# Fitting a nanobody to the surface of ApaG

A protein surface that mixes opposite charges, nonpolar side chains and exposed backbone poses a chemical problem: every polar group that a binder covers gives up water and needs a partner in return. Here that surface belonged to ApaG, annotated as a Co2+/Mg2+ efflux protein from Flavobacteriales, and the binder was a nanobody. All structures and outcomes were computed by prediction, not measured in an assay.

Target sequence: MESAITSGVKVTVNTRYMQEQSEPGKGAFLFAYDVFITNNNLYPVQLLSRHWIIYDSLFPKREIRGEGVVGEKPIIEPGETFRYQSFCDLHSSIGWMQGEYLFRVDGNQQLLEVTIPKFELMLPEQMN

Starting nanobody: QVQLQESGGGLVQAGGSLRLSCAASGRTLSGYVMGWFRQAPGKEREFVAAIFVNGVLTYDADSVKGRFAISRDNAKNTVYLQMNSLKPEDTAVYYCAATDDPGNLAKAKSYEYWGQGTQVTVSS

Modelled complex:
Amino acid sequence: MESAITSGVKVTVNTRYMQEQSEPGKGAFLFAYDVFITNNNLYPVQLLSRHWIIYDSLFPKREIRGEGVVGEKPIIEPGETFRYQSFCDLHSSIGWMQGEYLFRVDGNQQLLEVTIPKFELMLPEQMN
Amino acid sequence: QVQLQESGGGLVQAGGSLRLSCAASGRTLSGYVMGWFRQAPGKEREFVAAIFVNGVLTYDADSVKGRFAISRDNAKNTVYLQMNSLKPEDTAVYYCAATDDPGNLAKAKSYEYWGQGTQVTVSS
């Protein structure tokens, strides 16, 4: 579990290796990640876009930029937490992800670039 | 950014087979999770199958498990749906879809790009 706080917005990420949905013998490793975004500001913020950097240790890094998350652009009220889950498949048993979200302060044009903490994607036995 | 075009639909007798293709242009599919959905008249669009970026991991709807197989060929920038043992209830418009943020693979809203669909009609 990794966390970062930027401009009053806390991002926490938890990961799981999806053993039953992976095919290690074919070089296919599936990870789920749960993202929790808490708005500690006194004003609502709206998630507009995501930017991810994915490191797959035996392959070149990949960058992803897209609008919203999982088809949504949530407005997060003061003190509230928005949660979503997504998936990342790797060709390697070890990698990591990091990135940022772009938020807008609801009701004006102020933008906040919110850090997504670096988190590792690895098999449980490699963590021991 | 990504344009998807399905092909290979048509009329087939029950028990028969079809292979659908979905060709992409504008961008490569190599970074995308790909899915197939279908929509019968008067019904909501429903999930059929998905394939992850690596081309190995797949997820199928229970209604088609064992009968349909999704695959991809990144060199041809194309995803396929092999449909075997077709039934009249498989009659629908089939849609190809893509996302790099899959969330719930079975939910259409998780997919950012969509083709225009290809008709599959299964006669008894």
């Amino acid at each position: 579990m990794e966390s970062a706080i930027t401009s009053g917005v806390k991002v926490t990420v938890n990961t799981r290796y999806m053993q039953e949905q992976s095919e290690p013998g074919k070089g296919a490793f599936l990870f789920a990640y749960d993202v929790f975004i808490t708005n500690n500001n006194l004003y609502p913020v709206q998630l507009l876009s995501r930017h991810w950097i994915i490191y797959d240790s035996l392959f070149p890094k990949r960058e992803i930029r897209g609008e919203g998350v999982v088809g949504e652009k949530p407005i997060i009220e003061p003190g509230e937490t928005f949660r979503y889950q997504s998936f990342c498949d790797l060709h390697s048993s070890i990698g990591w992800m990091q990135g940022e979200y772009l938020f807008r302060v609801d009701g004006n044009q102020q933008l906040l670039e919110v850090t997504i903490p670096k988190f590792e994607l690895m098999l449980p036995e490699q963590m021991n | 950014q990504v344009q998807l075009q399905e092909s290979g639909g048509g009329l087939v007798q029950a028990g028969g087979s079809l292979r659908l293709s979905c060709a992409a242009s504008g961008r490569t599919l190599s970074g995308y999770v790909m899915g197939w959905f279908r929509q019968a008249p008067g019904k909501e669009r429903e999930f059929v199958a998905a394939i992850f970026v690596n081309g190995v991991l797949t997820y199928d709807a229970d209604s088609v498990k064992g009968r349909f197989a999704i695959s991809r060929d990144n060199a041809k920038n194309t995803v396929y749906l092999q449909m075997n043992s077709l039934k009249p209830e498989d009659t629908a418009v089939y849609y190809c879809a893509a996302t790099d943020d899959p969330g719930n693979l079975a939910k259409a809203k998780s997919y950012e790009y969509w083709g225009q669909g290809t008709q599959v009609t299964v006669s008894s």

Residues are numbered sequentially along each chain, without an antibody numbering scheme. Every edit was made in the nanobody, and each mutant was compared with its parent, the best design up to that point.

## The charged contacts and the CDR2 rim

The first edit was D101->Y, in CDR3. The aspartate formed a salt bridge with target R50 and hydrogen-bonded to target S86 and the V70 backbone. The edit was a large predicted loss for binding, and the mutant could not be placed reliably on the target. A bulky, neutral ring was probably a poor substitute for a carboxylate in this polar niche.

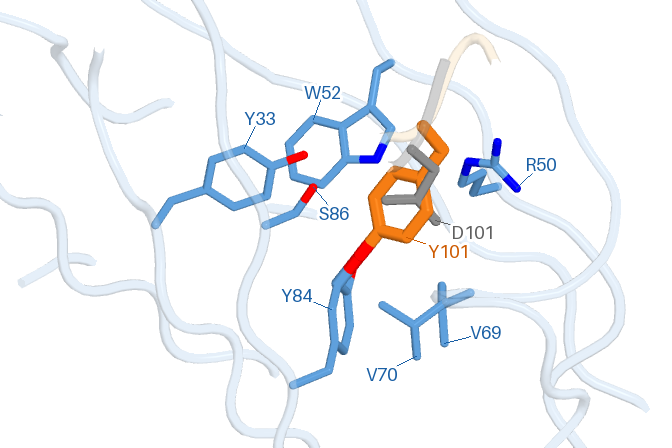
D101->Y near target R50, V70 and S86, with the old side chain gray, the new one orange and target residues blue. Each close-up shows one of several predicted models, with close polar atoms joined by dashes; the description keeps to bonds found in a majority of the models.

E112->K reversed a CDR3 charge that had paired with target R50. Predicted affinity held. The lysine only grazed target E67, which suggested that this salt bridge was dispensable while the binder's D100 and D101 remained to meet the arginine.

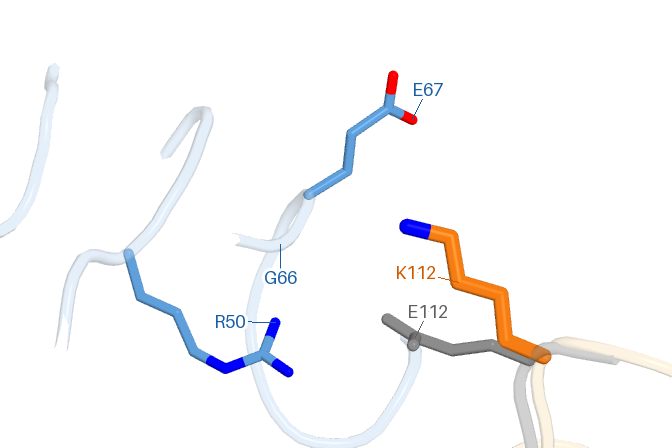
E112->K with target R50, G66 and E67.

V53->R altered a CDR2 residue whose backbone hydrogen-bonded to target D89. Introduced into the parent, it produced no net change in modelled binding. The arginine kept that bond and added a salt bridge to D89, but repulsion from nearby target R62 may have cancelled the benefit.

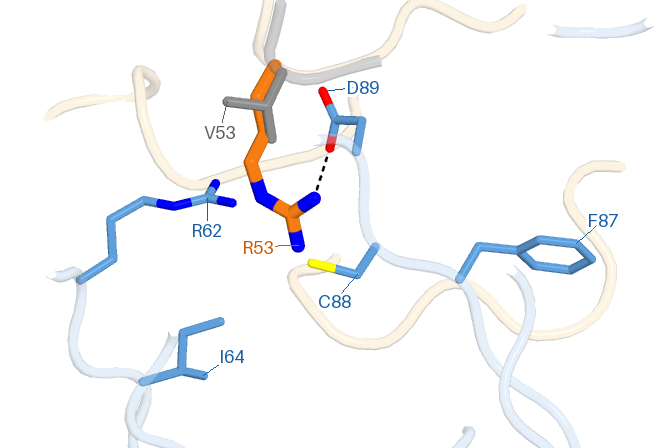
V53->R with target R62 and D89.

L57->T shortened a CDR2 side chain that rested against target S22, E23, A28 and L30. One would expect this mutant to bind about as tightly as the parent. Threonine instead touched target Q21 and hydrogen-bonded to its backbone, apparently an even exchange.

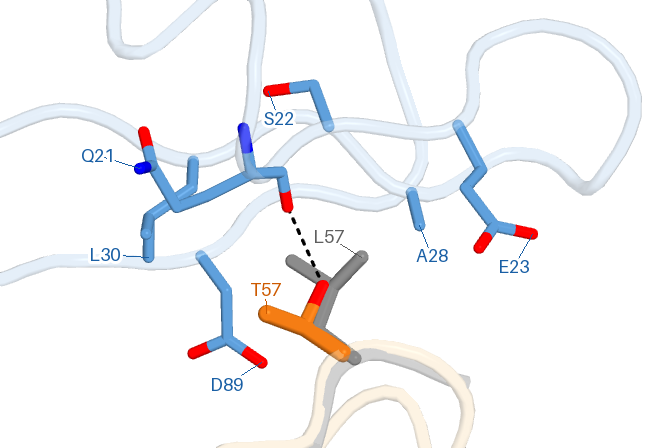
L57->T with target Q21, S22, E23, A28 and L30.

D101->E lengthened the CDR3 acid that engaged target R50, V70 and S86. The edit was predicted to be binding-neutral. Glutamate kept the salt bridge and the V70 backbone bond and traded S86 for target W52, while the binder's P102 gained contacts with target S86 and F87. The charge seemed to matter more than its exact reach.

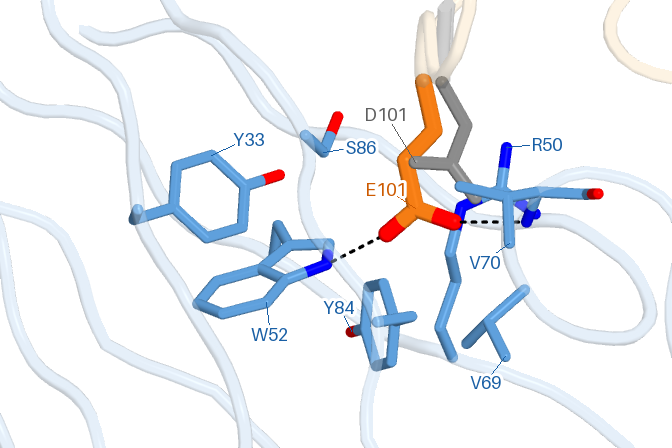
D101->E with target R50, W52, V70 and S86.

## CDR1 and the strand from S86 to D89

G31->N added a side chain at a CDR1 position that had no steady hold on the target. As a result, predicted affinity increased, and this mutant became the parent. The asparagine hydrogen-bonded to the backbone of target E63 and leaned on I64, while the binder's P102 settled against target F87. A small amide probably suited the exposed backbone of this strand.

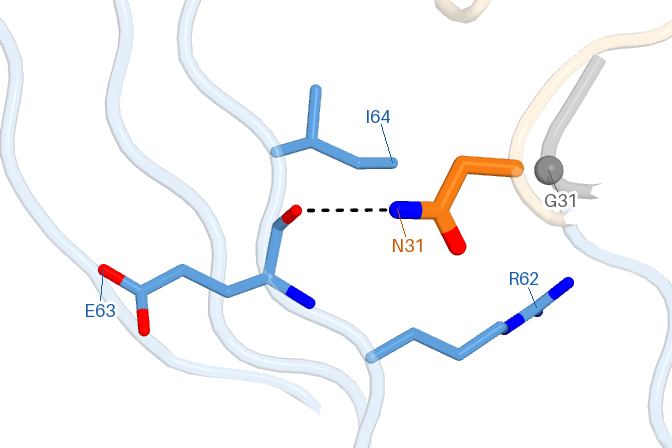
G31->N with target R62, E63 and I64.

N54->F + D100->E + G103->F changed CDR2 and CDR3 together. N54 had hydrogen-bonded to target D89, D100 had paired with target R50 and touched I64, and G103 had only brushed target V70 and the strand around S86. The combination produced a large loss in modelled binding. F54 lay against target D89, L90 and H91, and F103 against V70 and S86. However, the hydrogen bonds at position 54, the salt bridge at position 100 and the contacts of binder N31 all disappeared. Added bulk apparently did not repay these losses, though no single edit could be blamed.

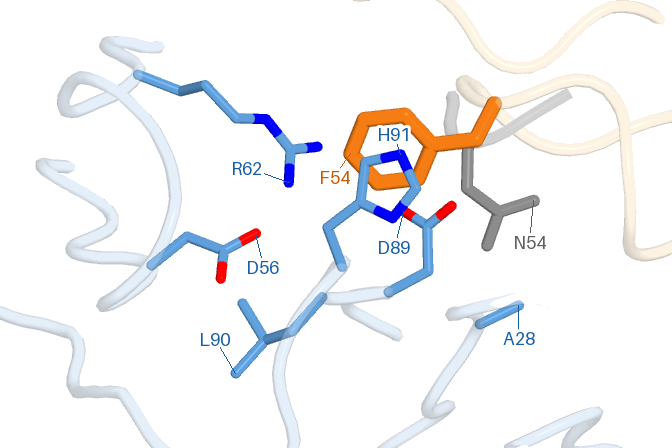
N54->F with target D89, L90 and H91.

P102->T replaced a CDR3 proline that lay against target F87 and made backbone hydrogen bonds with S86 and F87. One would expect this mutant to bind far more weakly than the parent. Threonine still hydrogen-bonded to both residues, but the packing against F87 was lost, as were the contacts of binder N31. The proline ring may have been holding the loop in shape.

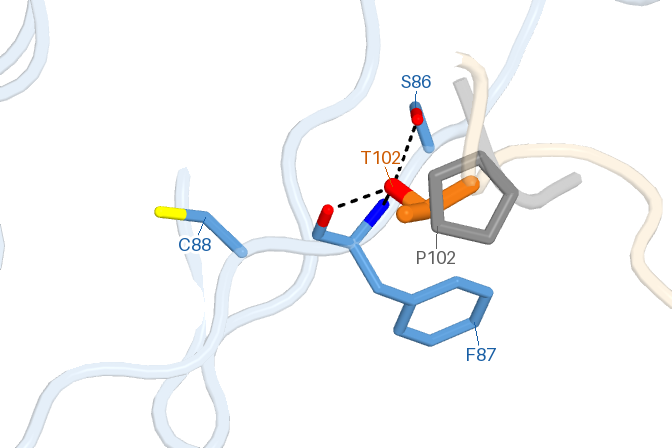
P102->T with target S86, F87 and C88.

V53->T + V56->M + G103->N altered the valine bonded to target D89, the valine touching target E23, K26 and A28, and the glycine skimming target V70. The set was binding-neutral in the prediction. T53 added hydrogen bonds to target R62 and D89, M56 retained only A28, and N103 rested on V70. Small gains and losses may have balanced.

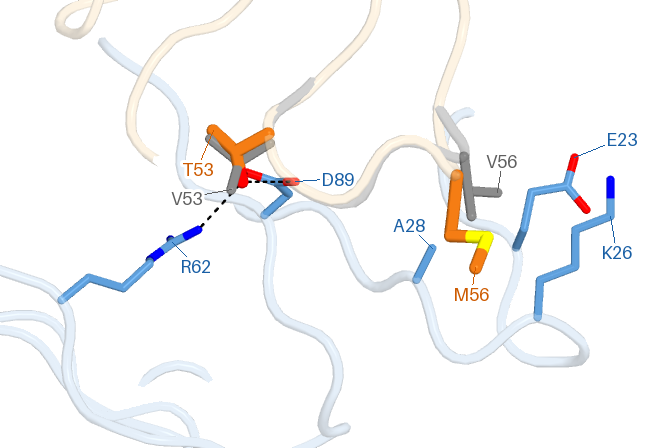
V53->T + V56->M with target E23, K26, A28, R62 and D89.

N31->R + D100->I + E112->K removed the amide facing target E63 and I64, the acid paired with target R50, and a glutamate that had no steady contact in this parent. Predicted affinity decreased sharply, and no dependable complex emerged. A likely contributor was the marked shift toward positive charge opposite target R50 and R62, but the edits were not separated.

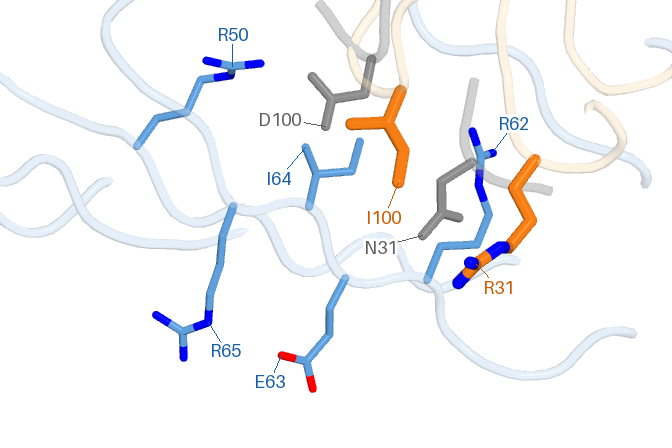
N31->R + D100->I with target R50, R62, E63 and I64.

P102->N put an amide in place of the proline that met target S86 and F87. It produced a large loss in predicted binding. Asparagine still touched F87 and hydrogen-bonded to both residues, although binder N31 slipped off target I64. Local contacts explained little here. With threonine also costly, proline's constraint on the backbone was the more plausible explanation.

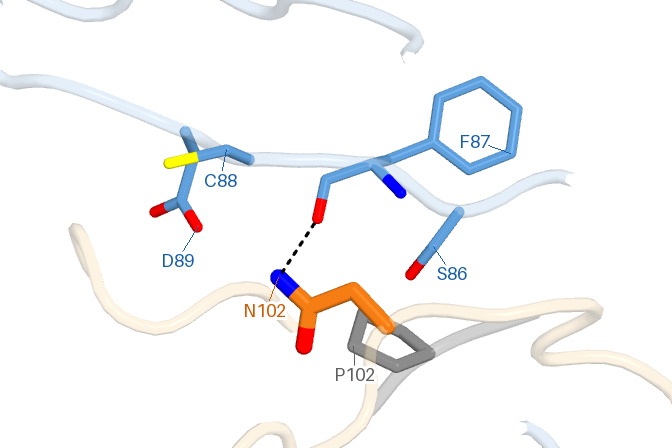
P102->N with target S86, F87, C88 and D89.

## CDR2 and CDR3 around D89 and R50

Y59->S removed a CDR2 ring that made no lasting contact with the target. One would expect the mutant to bind about as tightly as the parent. Serine made no steady contact either, consistent with a position outside the working interface.

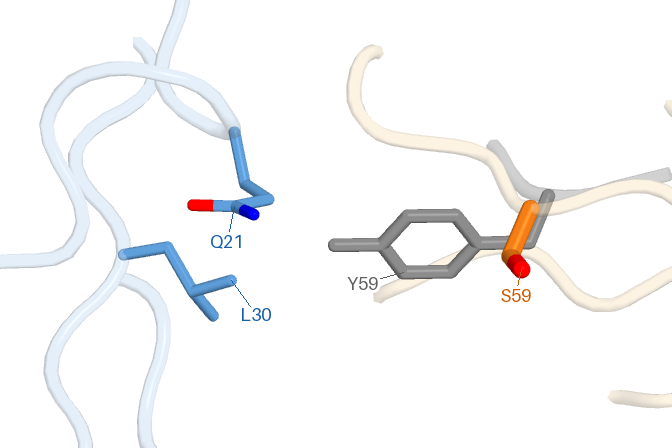
Y59->S with target Q21 and L30.

F52->Q + V53->Y + V56->I remodelled CDR2, where F52 covered target L30 and D89, V53 bonded to D89, and V56 touched target E23, K26 and A28. The combination was a large predicted loss for binding. I56 kept the valine's partners and Y53 reached target R62, but Q52 no longer covered L30. The binder's N31, N54 and P102 also lost contacts, so the changes may together have unseated the whole binding face.

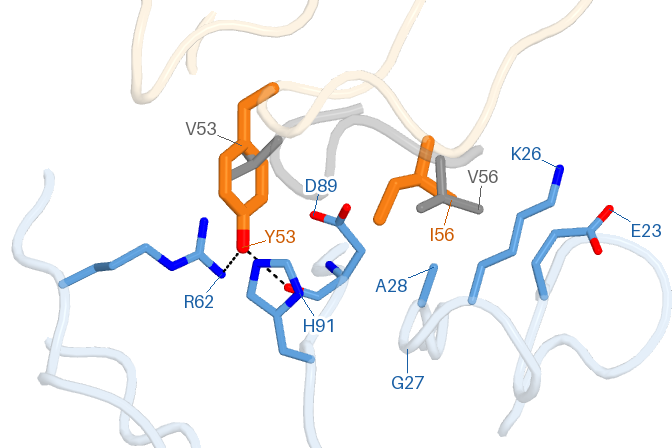
V53->Y + V56->I with target E23, K26, A28, R62 and D89.

N54->S + D101->N + P102->S changed the residues facing target D89, R50 and F87, respectively. Modelled affinity decreased steeply. S54 and S102 kept their hydrogen bonds but lost their packing, and neutral N101 gave up both the R50 salt bridge and the bond to the target V70 backbone. Losing either the charge or the proline might have been enough.

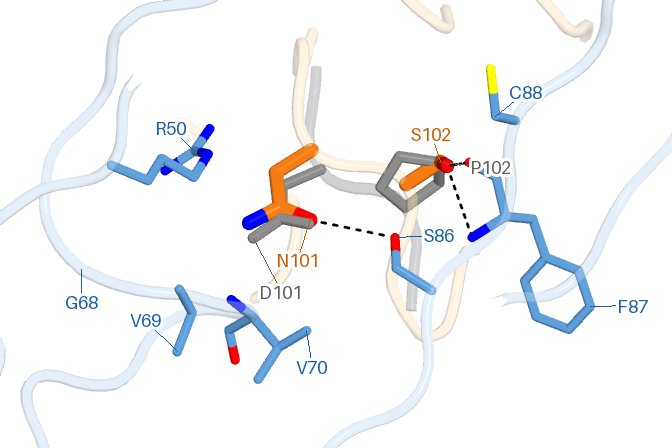
D101->N + P102->S with target R50, V70, S86 and F87.

N54->T exchanged the CDR2 amide that hydrogen-bonded to target D89 for a branched alcohol. It produced a gain in predicted binding and was carried forward alongside N31. Threonine kept the side-chain and backbone bonds to D89 while also fitting against target L90 and H91. It probably succeeded by combining the hydrogen bonding seen with serine and the wider packing seen with phenylalanine.

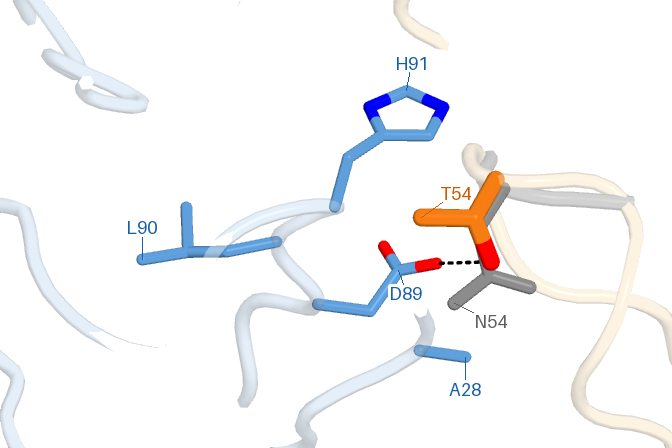
N54->T with target A28, D89, L90 and H91.

D100->S + L105->A + K107->S trimmed CDR3. D100 had paired with target R50 and touched I64, whereas L105 and K107 had no steady partners. One would expect this mutant to bind more tightly, and it became the parent. S100 hydrogen-bonded to R50 and stayed against I64, and binder K109 gained contact with target G71. A105 and S107 remained off the target. Smaller side chains may have let the loop settle better, but the credit belonged to the set.

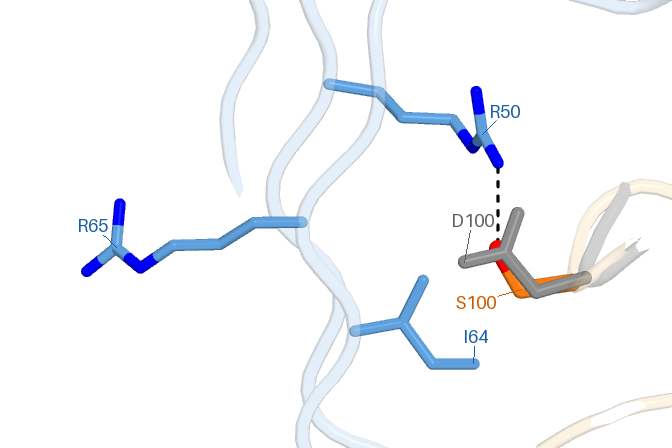
D100->S with target R50, I64 and R65.

T54->N + S100->D + S107->K restored three original residues. T54 had engaged target D89, L90 and H91, S100 had met target R50 and I64, and S107 had no steady partner. The reversal was a large predicted loss for binding. D100 regained its salt bridge, but binder E112 lost the one it had re-formed with R50. N54 no longer reached target L90, and binder K109 lost its packing against target G71 and E72. The result supported the three replaced residues as a group and suggested that A105 alone could not sustain the gain.

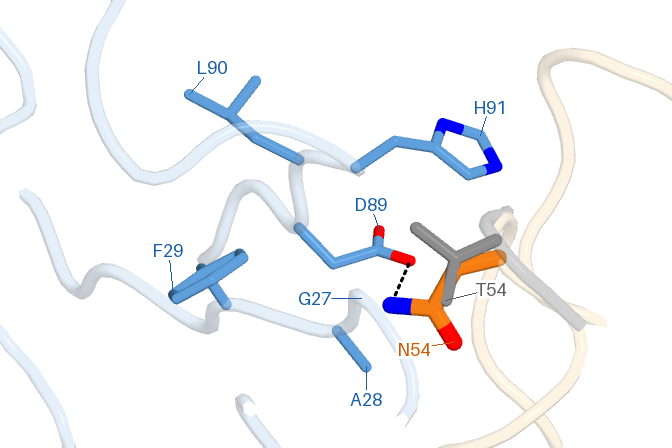
T54->N with target A28, D89, L90 and H91.

## What ApaG asks of a binder

The best design carried G31->N + N54->T + D100->S + L105->A + K107->S. It was predicted to bind far better than the starting nanobody, with a confidently modelled interface.

Final nanobody: QVQLQESGGGLVQAGGSLRLSCAASGRTLSNYVMGWFRQAPGKEREFVAAIFVTGVLTYDADSVKGRFAISRDNAKNTVYLQMNSLKPEDTAVYYCAATSDPGNAASAKSYEYWGQGTQVTVSS

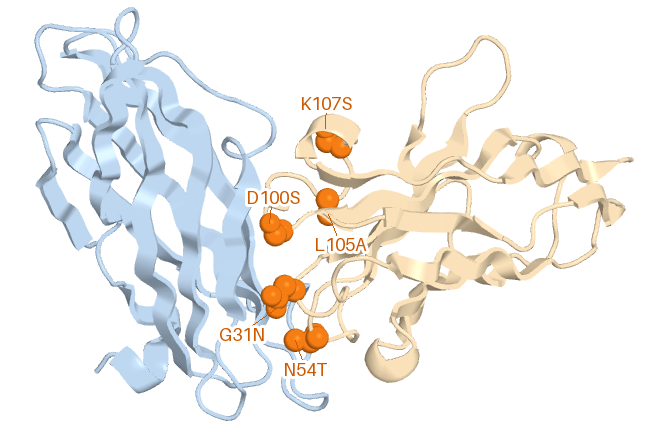
The final complex, with the target pale blue, the binder pale orange and the side chains that differ from the start as orange spheres.

The predictions favored an acid at binder position 101, either aspartate or glutamate, to meet target R50 and the V70 backbone. They favored proline at 102 against target F87, asparagine at 31 beside the target E63 backbone, and threonine at 54 to bond with target D89 while touching L90 and H91. Serine at 100 suited target R50 in the company of small residues at 105 and 107. Binder F52 covered target L30 and appeared worth keeping, although it was never changed alone. Binder positions 53, 57, 59 and 112 each tolerated the single edit tried.

The predictions argued against tyrosine at 101 and against replacing P102 with a small polar residue. Less certainly, since the evidence came from combined edits, they also disfavored added aromatic bulk near target D89 and a build-up of positive charge opposite target R50 and R62. Overall, they favored compact side chains that satisfied the target's polar groups while fitting closely against their neighbours.